# Fitting an antibody to a resolvase helix-turn-helix domain

This site mixes two kinds of chemistry. Its helices expose a tyrosine and several hydrophobic side chains among charges of both signs, while the adjoining loop is polar and rich in basic residues. A binder has to cover the greasy surface without stripping water from polar groups and leaving them unpaired.

The target is a resolvase HTH domain-containing protein from Eubacterium, and the binder is an antibody Fv. Every structure and binding outcome here comes from computation, not experiment.

Target sequence: MDPYEQIRLLEDQLQTKKEYISKLEAQLEAQNSRGAGRKRKLNSKDIELIKSYRAKGCTYAEIAENFGLSVGSVYNYCNH

Starting Fv: VH: QVQLVQSGAEVKKPGASVKVSCKASGYNFRMYNMNWVRQAPGQGLEWMGWIQALLEKTDYAQKVQGRVTMTADTSTSTAYMDLRSLRSDDTAVYYCARSNPGHADGGMDVWGQGTTVTVSS VL: DIVMTQTPLSLSVTPGQPASISCKSSQSLVDDDGDTYLYWYLQKPGQPPQLLIYEASERFSGVPDRFSGSGSGTDFTLKISRVEAEDVGIYYCMQNLQSPYTFGQGTKVEIK

The predicted pose of the binder on its target:
Amino acid sequence: MDPYEQIRLLEDQLQTKKEYISKLEAQLEAQNSRGAGRKRKLNSKDIELIKSYRAKGCTYAEIAENFGLSVGSVYNYCNH
Amino acid sequence: QVQLVQSGAEVKKPGASVKVSCKASGYNFRMYNMNWVRQAPGQGLEWMGWIQALLEKTDYAQKVQGRVTMTADTSTSTAYMDLRSLRSDDTAVYYCARSNPGHADGGMDVWGQGTTVTVSS
Amino acid sequence: DIVMTQTPLSLSVTPGQPASISCKSSQSLVDDDGDTYLYWYLQKPGQPPQLLIYEASERFSGVPDRFSGSGSGTDFTLKISRVEAEDVGIYYCMQNLQSPYTFGQGTKVEIK
Repeated sequence: MDPYEQIRLLEDQLQTKKEYISKLEAQLEAQNSRGAGRKRKLNSKDIELIKSYRAKGCTYAEIAENFGLSVGSVYNYCNH
Repeated sequence: QVQLVQSGAEVKKPGASVKVSCKASGYNFRMYNMNWVRQAPGQGLEWMGWIQALLEKTDYAQKVQGRVTMTADTSTSTAYMDLRSLRSDDTAVYYCARSNPGHADGGMDVWGQGTTVTVSS
Repeated sequence: DIVMTQTPLSLSVTPGQPASISCKSSQSLVDDDGDTYLYWYLQKPGQPPQLLIYEASERFSGVPDRFSGSGSGTDFTLKISRVEAEDVGIYYCMQNLQSPYTFGQGTKVEIK
């Protein structure tokens, strides 16, 4: 195998390993977030805070990320 | 990556004021509370208050009420703590620390490196 | 103000042995919705505090599973199942149920 082909093969293998490591890190973070960042049951103060952020111009997506909620949940709290 | 970087050490005389800055990066600064916590030499932690920049809301510990002003500039993602009428017992390391009021881990999860303020005559 | 009382204030531990720290609050840290506003922080020498435990028993992201929190109401415990050299520092409990947020006095953990 010529040296150029060998370098190219090793680079492909490295990229594949990097992608796999990234996937494992994401899985580990998801596991830790479930254990460490468990979604808390919302109370009336949380709902008022959600509405206040919305009134100040935050998007539903921003609020959802901040509270660990779905976008649909945030929309419902703001509109019902 | 989330980071809080504070201004440098200060040496002040009694009766002066000090303004400590805390520059945030890597997160949505305007939606978090920025807390200020101080630690006198060899002592424990004392919460001073927080500011929520977007809602323009503050909450100050009664012990420092009337002497402290916390502000934030969302355009620079920087929080400030201004402590006036300094006394020798204000000598401490001052920390900024963010907290997310809307999340289950609403503790102070990221802290600045601390700013030493020395008040001596 | 809610008073947070830690015991012991100092703890010297043989490496690999367990450690246990008590935190008692002057009033319940449980709100009307059943949420508990109790946190544990570690301040390693020369460093700012770092969050270990939230909601009395939940480990923060990246915290080793040798750390565990328990308790409810007014009585809380932090346990380290096998103390390592990197666990040296001062441990604080904290409440944010009501303003002002208050810390315990701290428990210094050392290796003997």

The prefixes H: and L: mark the antibody's heavy and light chains, and unprefixed residues belong to the target. Numbering runs sequentially along each chain. Each round mutates the incumbent, the best design so far, and is judged against it.

## CDR-H3 and CDR-L1 near the target's loop

Round 1 makes H:G102P + L:D33E. The glycine only grazes L49, N66 and F67, and the aspartate brushes N43. With these mutations in place, the target is predicted to be engaged better, and the variant becomes the incumbent. The pose shifts, and L:E33 lies against N43 and S44, hydrogen-bonding to the serine's side chain and backbone. H:P102 makes little contact, but H:H103 gains a hydrogen bond to D46. Glutamate's extra reach and a stiffer CDR-H3 may both help.

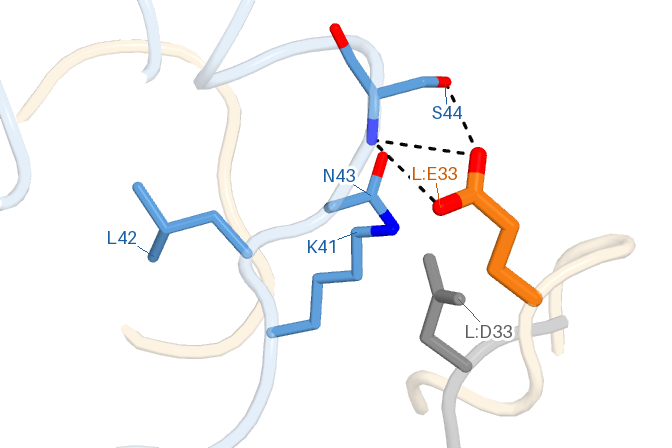
L:D33E beside N43 and S44, with the old side chain gray, the new one orange and target residues blue. Dashes in these pictures mark polar contacts in a single prediction; the discussion ignores those that don't recur across predictions.

Round 2 tries H:R30Q + L:Y37I. The arginine forms a salt bridge with E62, and the tyrosine hydrogen-bonds to N43 and K45. The predicted effect is a looser hold, so the incumbent stays. In a shifted pose, H:Q30 merely skims Y53 and L:I37 skims R40. Losing polar anchors at both ends of the site is the likely cost.

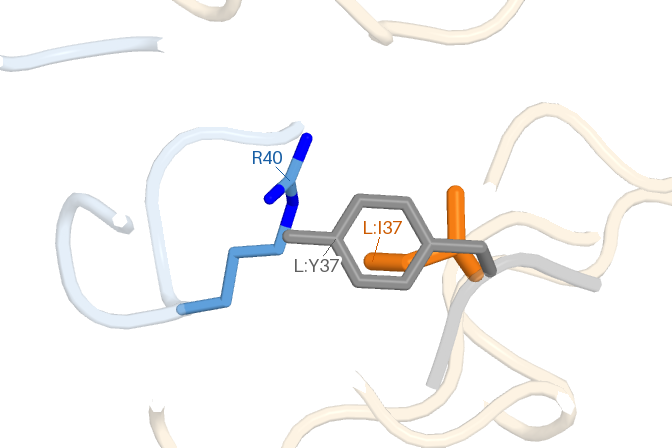
L:Y37I near R40, with the old binder laid onto the new pose.

## The heavy-chain loops around Y53 and N66

Round 3 brings H:Y32K + H:L54D + H:P101T. H:Y32 rests on N66, H:L54 on Y53 and K56, and H:P101 on L49 and Y53. If you make these mutations, predicted binding goes down. The binder moves, with H:K32 hydrogen-bonding to N66, H:T101 meeting F67 and H:D54 keeping only Y53. The new polar contacts apparently fail to repay the thinner hydrophobic cover around Y53.

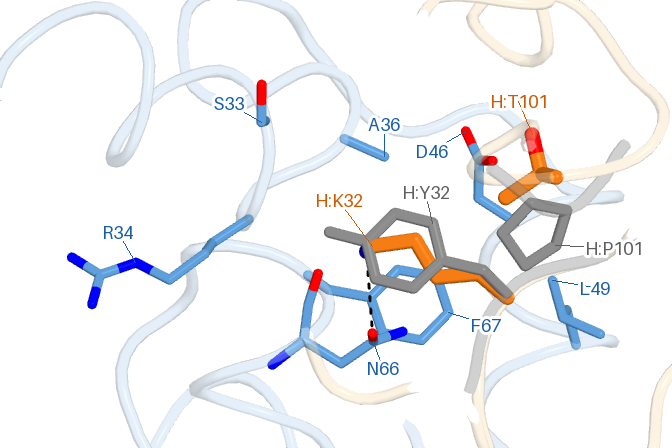
H:P101T + H:Y32K near L49, N66 and F67, with the old binder laid onto the new pose.

Round 4 combines H:L55N + L:E33D, replacing a leucine that touches S52, Y53 and K56 and shortening the glutamate that holds S44. Predicted binding is sharply down against the incumbent. The variant cannot be placed reliably, so its contacts are unknown. Since the starting design forms an interface with L:D33, the lost leucine is a reasonable suspect, though it is not tested alone.

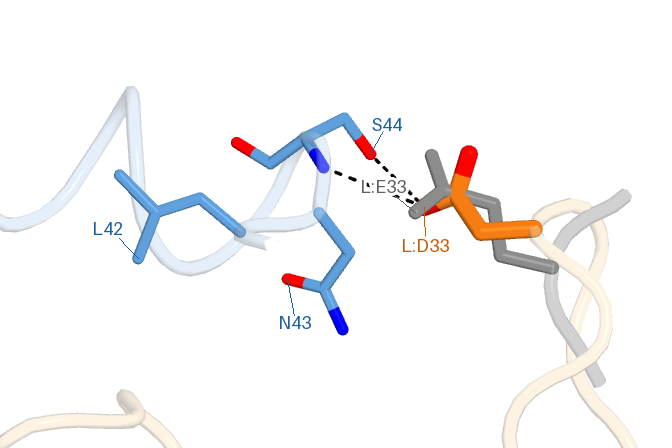
L:E33D with L42, N43 and S44.

Round 5 introduces H:R30I + L:D35Q + L:L97Y. H:R30 pairs with E62, L:D35 pairs with R40 and hydrogen-bonds to N43, and L:L97 has no lasting contact. The modified binder's predicted affinity falls steeply. No dependable pose emerges, and the removal of charge pairing from both chains is a plausible cause.

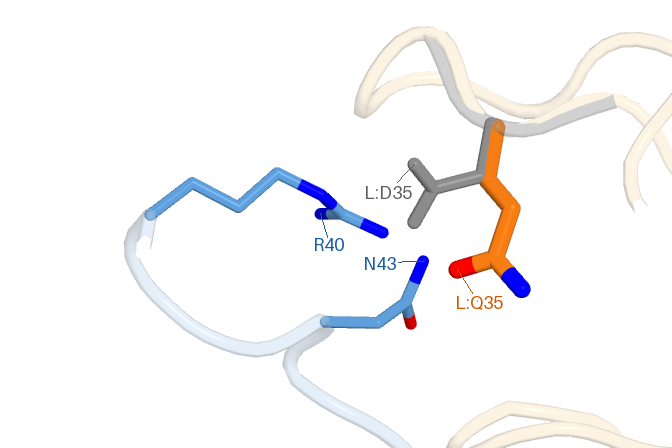
L:D35Q near R40 and N43, with the variant laid onto the earlier design's pose.

Round 6 tests H:L54Y + H:P101S + L:Y37R. The leucine covers Y53 and K56, the proline covers L49 and Y53, and the tyrosine bonds to N43 and K45. With these in place, modelled engagement is far worse. In the altered pose, H:Y54 contacts Y53, K56 and C58 and bonds to the K56 backbone, but H:S101 and L:R37 find no stable partner. The damage may therefore lie with those two more than with the new ring.

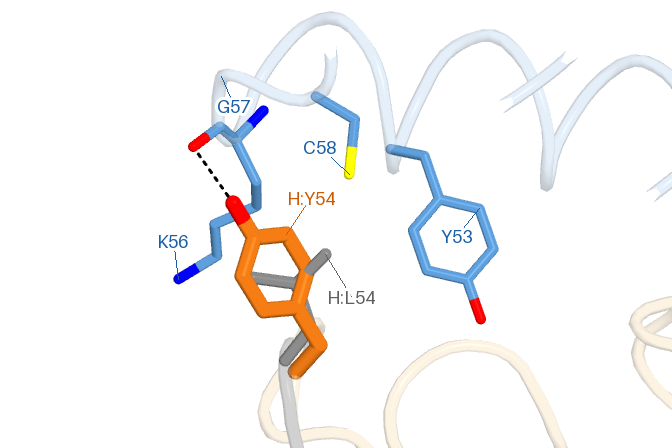
H:L54Y beside Y53, K56, G57 and C58.

Round 7 changes H:Y32F + H:P102S. The tyrosine leans on N66, while the proline lightly touches K45, D46 and L49. The predicted hold is neither tighter nor looser, and the incumbent stays. H:S102 hydrogen-bonds to D46 and contacts F67, but H:F32 only grazes Y53 and N66, and H:M31 loses its backbone bond to N66. Gains and losses seem to cancel.

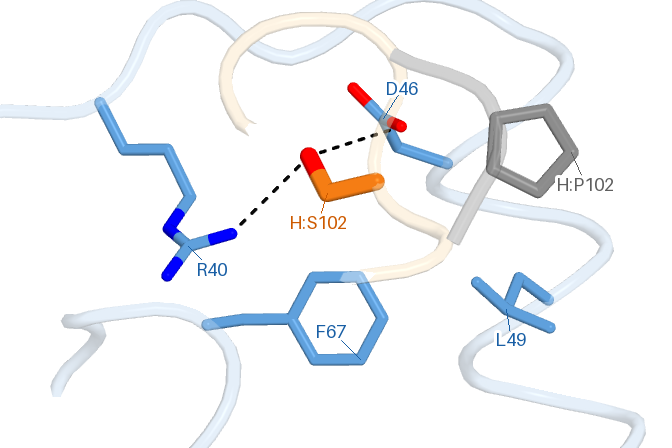
H:P102S near D46, L49 and F67, with the old binder laid onto the new pose.

Round 8 makes H:Y32P + H:N100F + L:D35E. H:Y32 sits against N66, H:N100 just reaches it, and L:D35 engages R40 and N43. Make these changes and expected binding goes down a long way. The pose shifts, all three new residues make only glancing contact, and the salt bridge to R40 disappears. Proline may distort CDR-H1, and keeping a charge evidently does not guarantee keeping its partner.

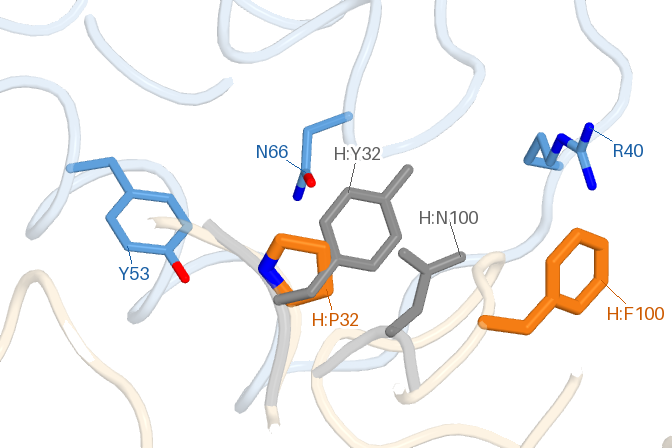
H:N100F + H:Y32P with R40, Y53 and N66, the old binder laid onto the new pose.

## The patch between Y53 and I63

Round 9 tries H:N28D + H:M31F + H:H103T. H:N28 hydrogen-bonds to E62 and H:H103 to D46. H:M31 nestles among Y53, C58, E62, I63 and N66, with backbone bonds to Y53 and N66. Predicted binding is flat, and nothing is carried forward. In a shifted pose, H:F31 fills the same patch and H:D28 meets N66, while H:T103 scarcely reaches D46. The phenyl ring seems to fit, though its own effect cannot be separated here.

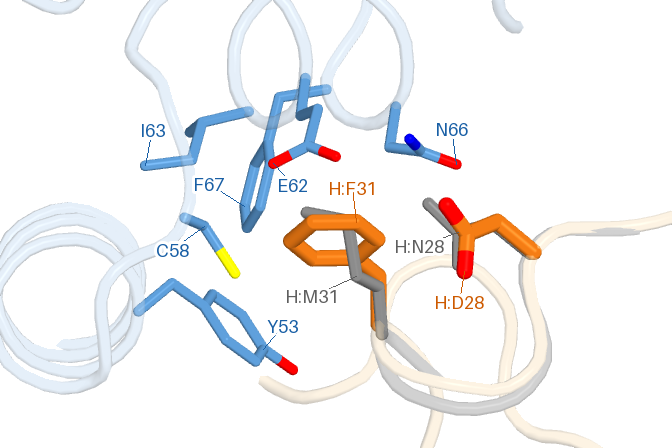
H:M31F + H:N28D near Y53, E62, I63 and N66, with the old binder laid onto the new pose.

Round 10 applies H:M31W + H:L54D + L:D35Q, replacing the methionine in that patch, the leucine on Y53 and K56, and the aspartate on R40 and N43. Computed affinity falls heavily. Tryptophan keeps the patch contacts, but the binder moves, H:D54 retains only a backbone bond to K56, and L:Q35 does not pair with R40. Those losses could explain the result, as could the indole's bulk.

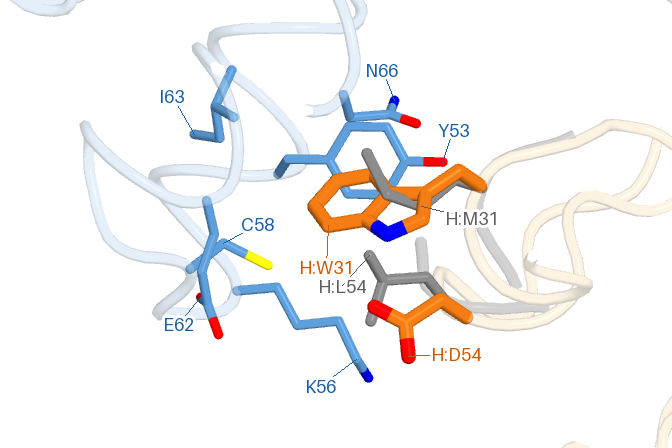
H:M31W + H:L54D near Y53, K56, C58 and I63, with the old binder laid onto the new pose.

## The polar surface from N43 to D46, and the rim at E62

Round 11 combines H:N28D + H:Q52N + H:D105R. H:N28 bonds to E62, H:Q52 both bonds to and rests on Y53, and H:D105 has no regular partner. With these in place, the target is predicted to be engaged better, and all three enter the incumbent. H:R105 forms a salt bridge with D46, while H:A104 gains contact with K45 and a backbone bond to D46. H:N52 keeps the bond to Y53. The charge reversal is the likeliest contributor, especially as H:D28 sits awkwardly near the like charge of E62, but no variant isolates it.

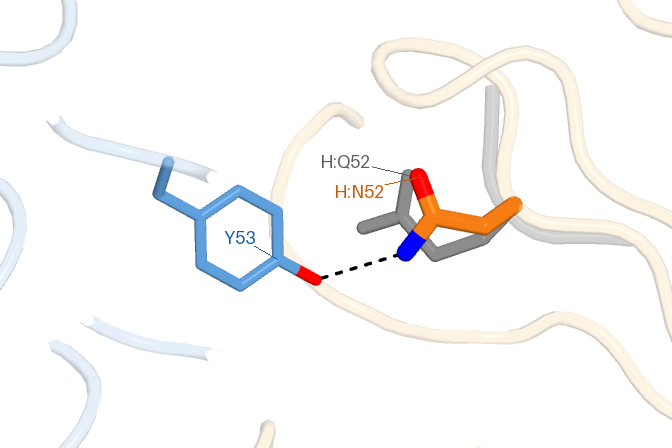
H:Q52N beside Y53.

Round 12 changes H:L54I + L:Y37T, where the leucine contacts Y53 and K56 and the tyrosine bonds to N43 and K45. The modelled hold is looser. Isoleucine keeps the same partners, but L:T37 loses touch with the target. L:D31 also gives up its bond to N43, and L:E33 its bond to the S44 backbone. The tyrosine may help seat the whole of CDR-L1.

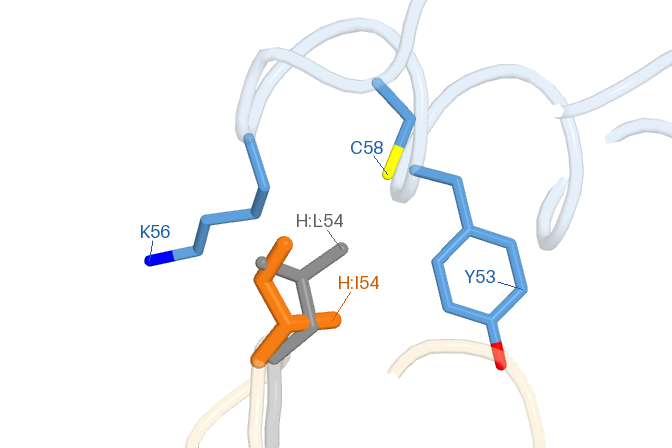
H:L54I beside Y53, K56 and C58, with the old binder laid onto the new pose.

Round 13 tests H:R30L + H:M31H + L:E33N. These positions supply the E62 salt bridge, the packing between Y53 and I63, and the bonds to S44. If you mutate them together, predicted binding drops greatly. There is no trustworthy pose to inspect, but disturbing several anchors at once probably leaves too little to orient the antibody.

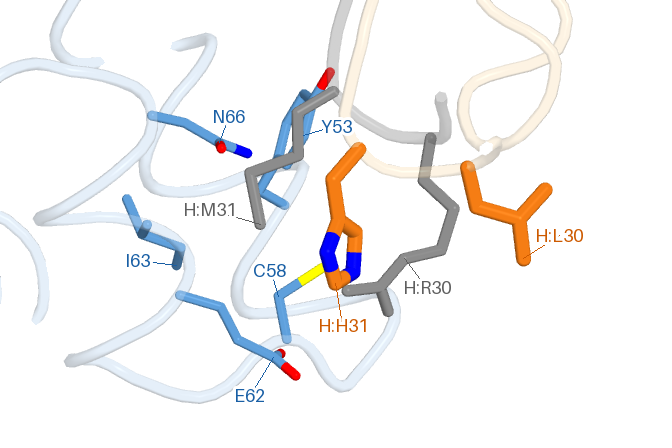
H:M31H + H:R30L with Y53, C58, E62, I63 and N66.

Round 14 makes H:P101T + L:E33N. The proline now only brushes N66, while the glutamate lies along N43 and bonds to S44. Computed binding is down against the incumbent. The pose shifts, H:T101 has no lasting contact, and L:N33 keeps N43 but loses S44. Asparagine may be too short to copy glutamate's grip, and the proline may matter for loop shape.

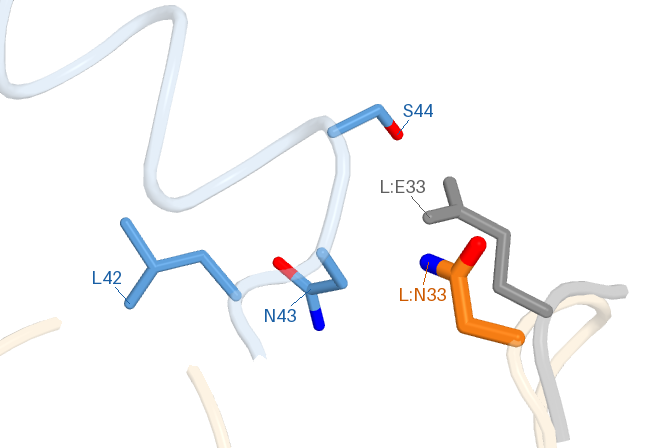
L:E33N beside L42, N43 and S44.

## The hydrophobic face from L49 to F67

Round 15 introduces H:M31I + H:P101Q. The methionine spans Y53, C58, E62, I63 and N66, and the proline skims N66. The modified binder's expected affinity falls. H:I31 reaches only Y53 and N66, and H:Q101 makes faint contact with L49, Y53 and F67. A short, beta-branched side chain probably leaves the patch underfilled, and losing the proline may add to the cost.

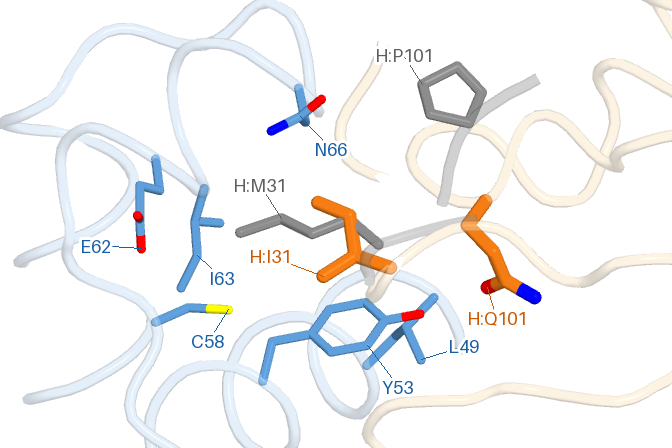
H:M31I + H:P101Q near L49, Y53, C58, I63 and N66.

Round 16 changes H:P102M + L:D35S. In this incumbent, the proline rests on F67 and the aspartate hydrogen-bonds to N43. The predicted hold is about the same, so neither mutation is kept. H:M102 spreads over L42, D46, L49 and F67, while L:S35 hardly reaches N43. Added hydrophobic contact may offset the lost hydrogen bond.

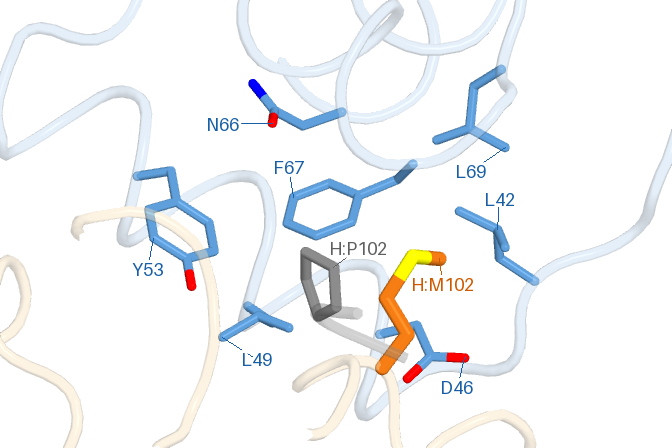
H:P102M among L42, D46, L49 and F67.

Round 17 tries H:L54E + L:E33N, replacing the leucine on Y53 and K56 and the glutamate on N43 and S44. Make this pair and modelled binding goes down. H:E54 contacts Y53 and C58, and L:N33 bonds to the S44 side chain but not its backbone. Although H:E56 gains a salt bridge with K56, a carboxylate on nonpolar surface and a reduced grip on S44 probably outweigh it.

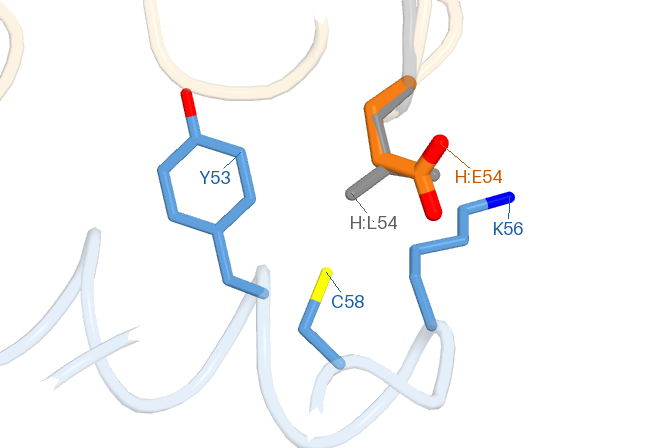
H:L54E beside Y53, K56 and C58, with the old binder laid onto the new pose.

Round 18 combines H:M31F + H:L54F. The methionine occupies the patch between Y53 and I63, and the leucine lies on Y53 and K56. If you make both mutations, predicted binding goes up, and the variant becomes the incumbent. H:F31 keeps the methionine's packing partners, H:F54 extends to C58, and the backbone bond to Y53 now comes from H:R30. The two rings probably cover Y53 and C58 more fully, though their separate shares are unknown.

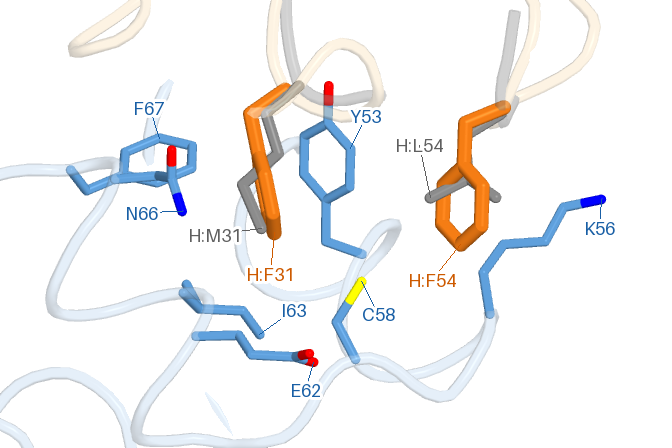
H:M31F + H:L54F around Y53, K56, C58, E62, I63 and N66.

## The interface as a whole

The round 18 design is the best overall, with predicted binding far better than at the start. It carries H:N28D + H:M31F + H:Q52N + H:L54F + H:G102P + H:D105R + L:D33E.

Final Fv: VH: QVQLVQSGAEVKKPGASVKVSCKASGYDFRFYNMNWVRQAPGQGLEWMGWINAFLEKTDYAQKVQGRVTMTADTSTSTAYMDLRSLRSDDTAVYYCARSNPPHARGGMDVWGQGTTVTVSS VL: DIVMTQTPLSLSVTPGQPASISCKSSQSLVDDEGDTYLYWYLQKPGQPPQLLIYEASERFSGVPDRFSGSGSGTDFTLKISRVEAEDVGIYYCMQNLQSPYTFGQGTKVEIK

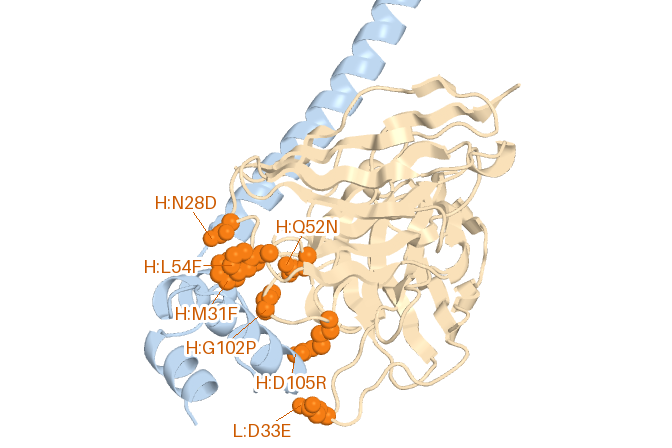
The whole final complex, with the target pale blue, the binder pale orange and side chains that differ from the start as orange spheres.

Because every round changes several residues, preferences at single positions remain inferences. The predictions favor a hydrophobic center around Y53 and C58, with phenylalanines at H:31 and H:54, leucine at H:55, and an amide at H:52 to hydrogen-bond with Y53. Size alone is no guarantee, since the variants containing H:W31 or H:Y54 fare poorly, albeit alongside other mutations.

Around that center they favor matched charges, with H:R30 facing E62, H:R105 facing D46 and H:E56 facing K56. On the light chain they favor glutamate at L:33, long enough to reach both the side chain and backbone of S44, and hydrogen bonds to N43 from L:D31, L:D35 and L:Y37. H:102 appears more permissive, accepting proline, serine or methionine in the combinations tried.

The predictions argue against acids at H:54, asparagine at H:55, isoleucine or histidine at H:31, and shorter side chains at L:33. They also favor leaving H:R30, L:Y37 and H:P101 alone. Every variant that replaces one of these is predicted to bind worse, even where the proline itself hardly meets the target.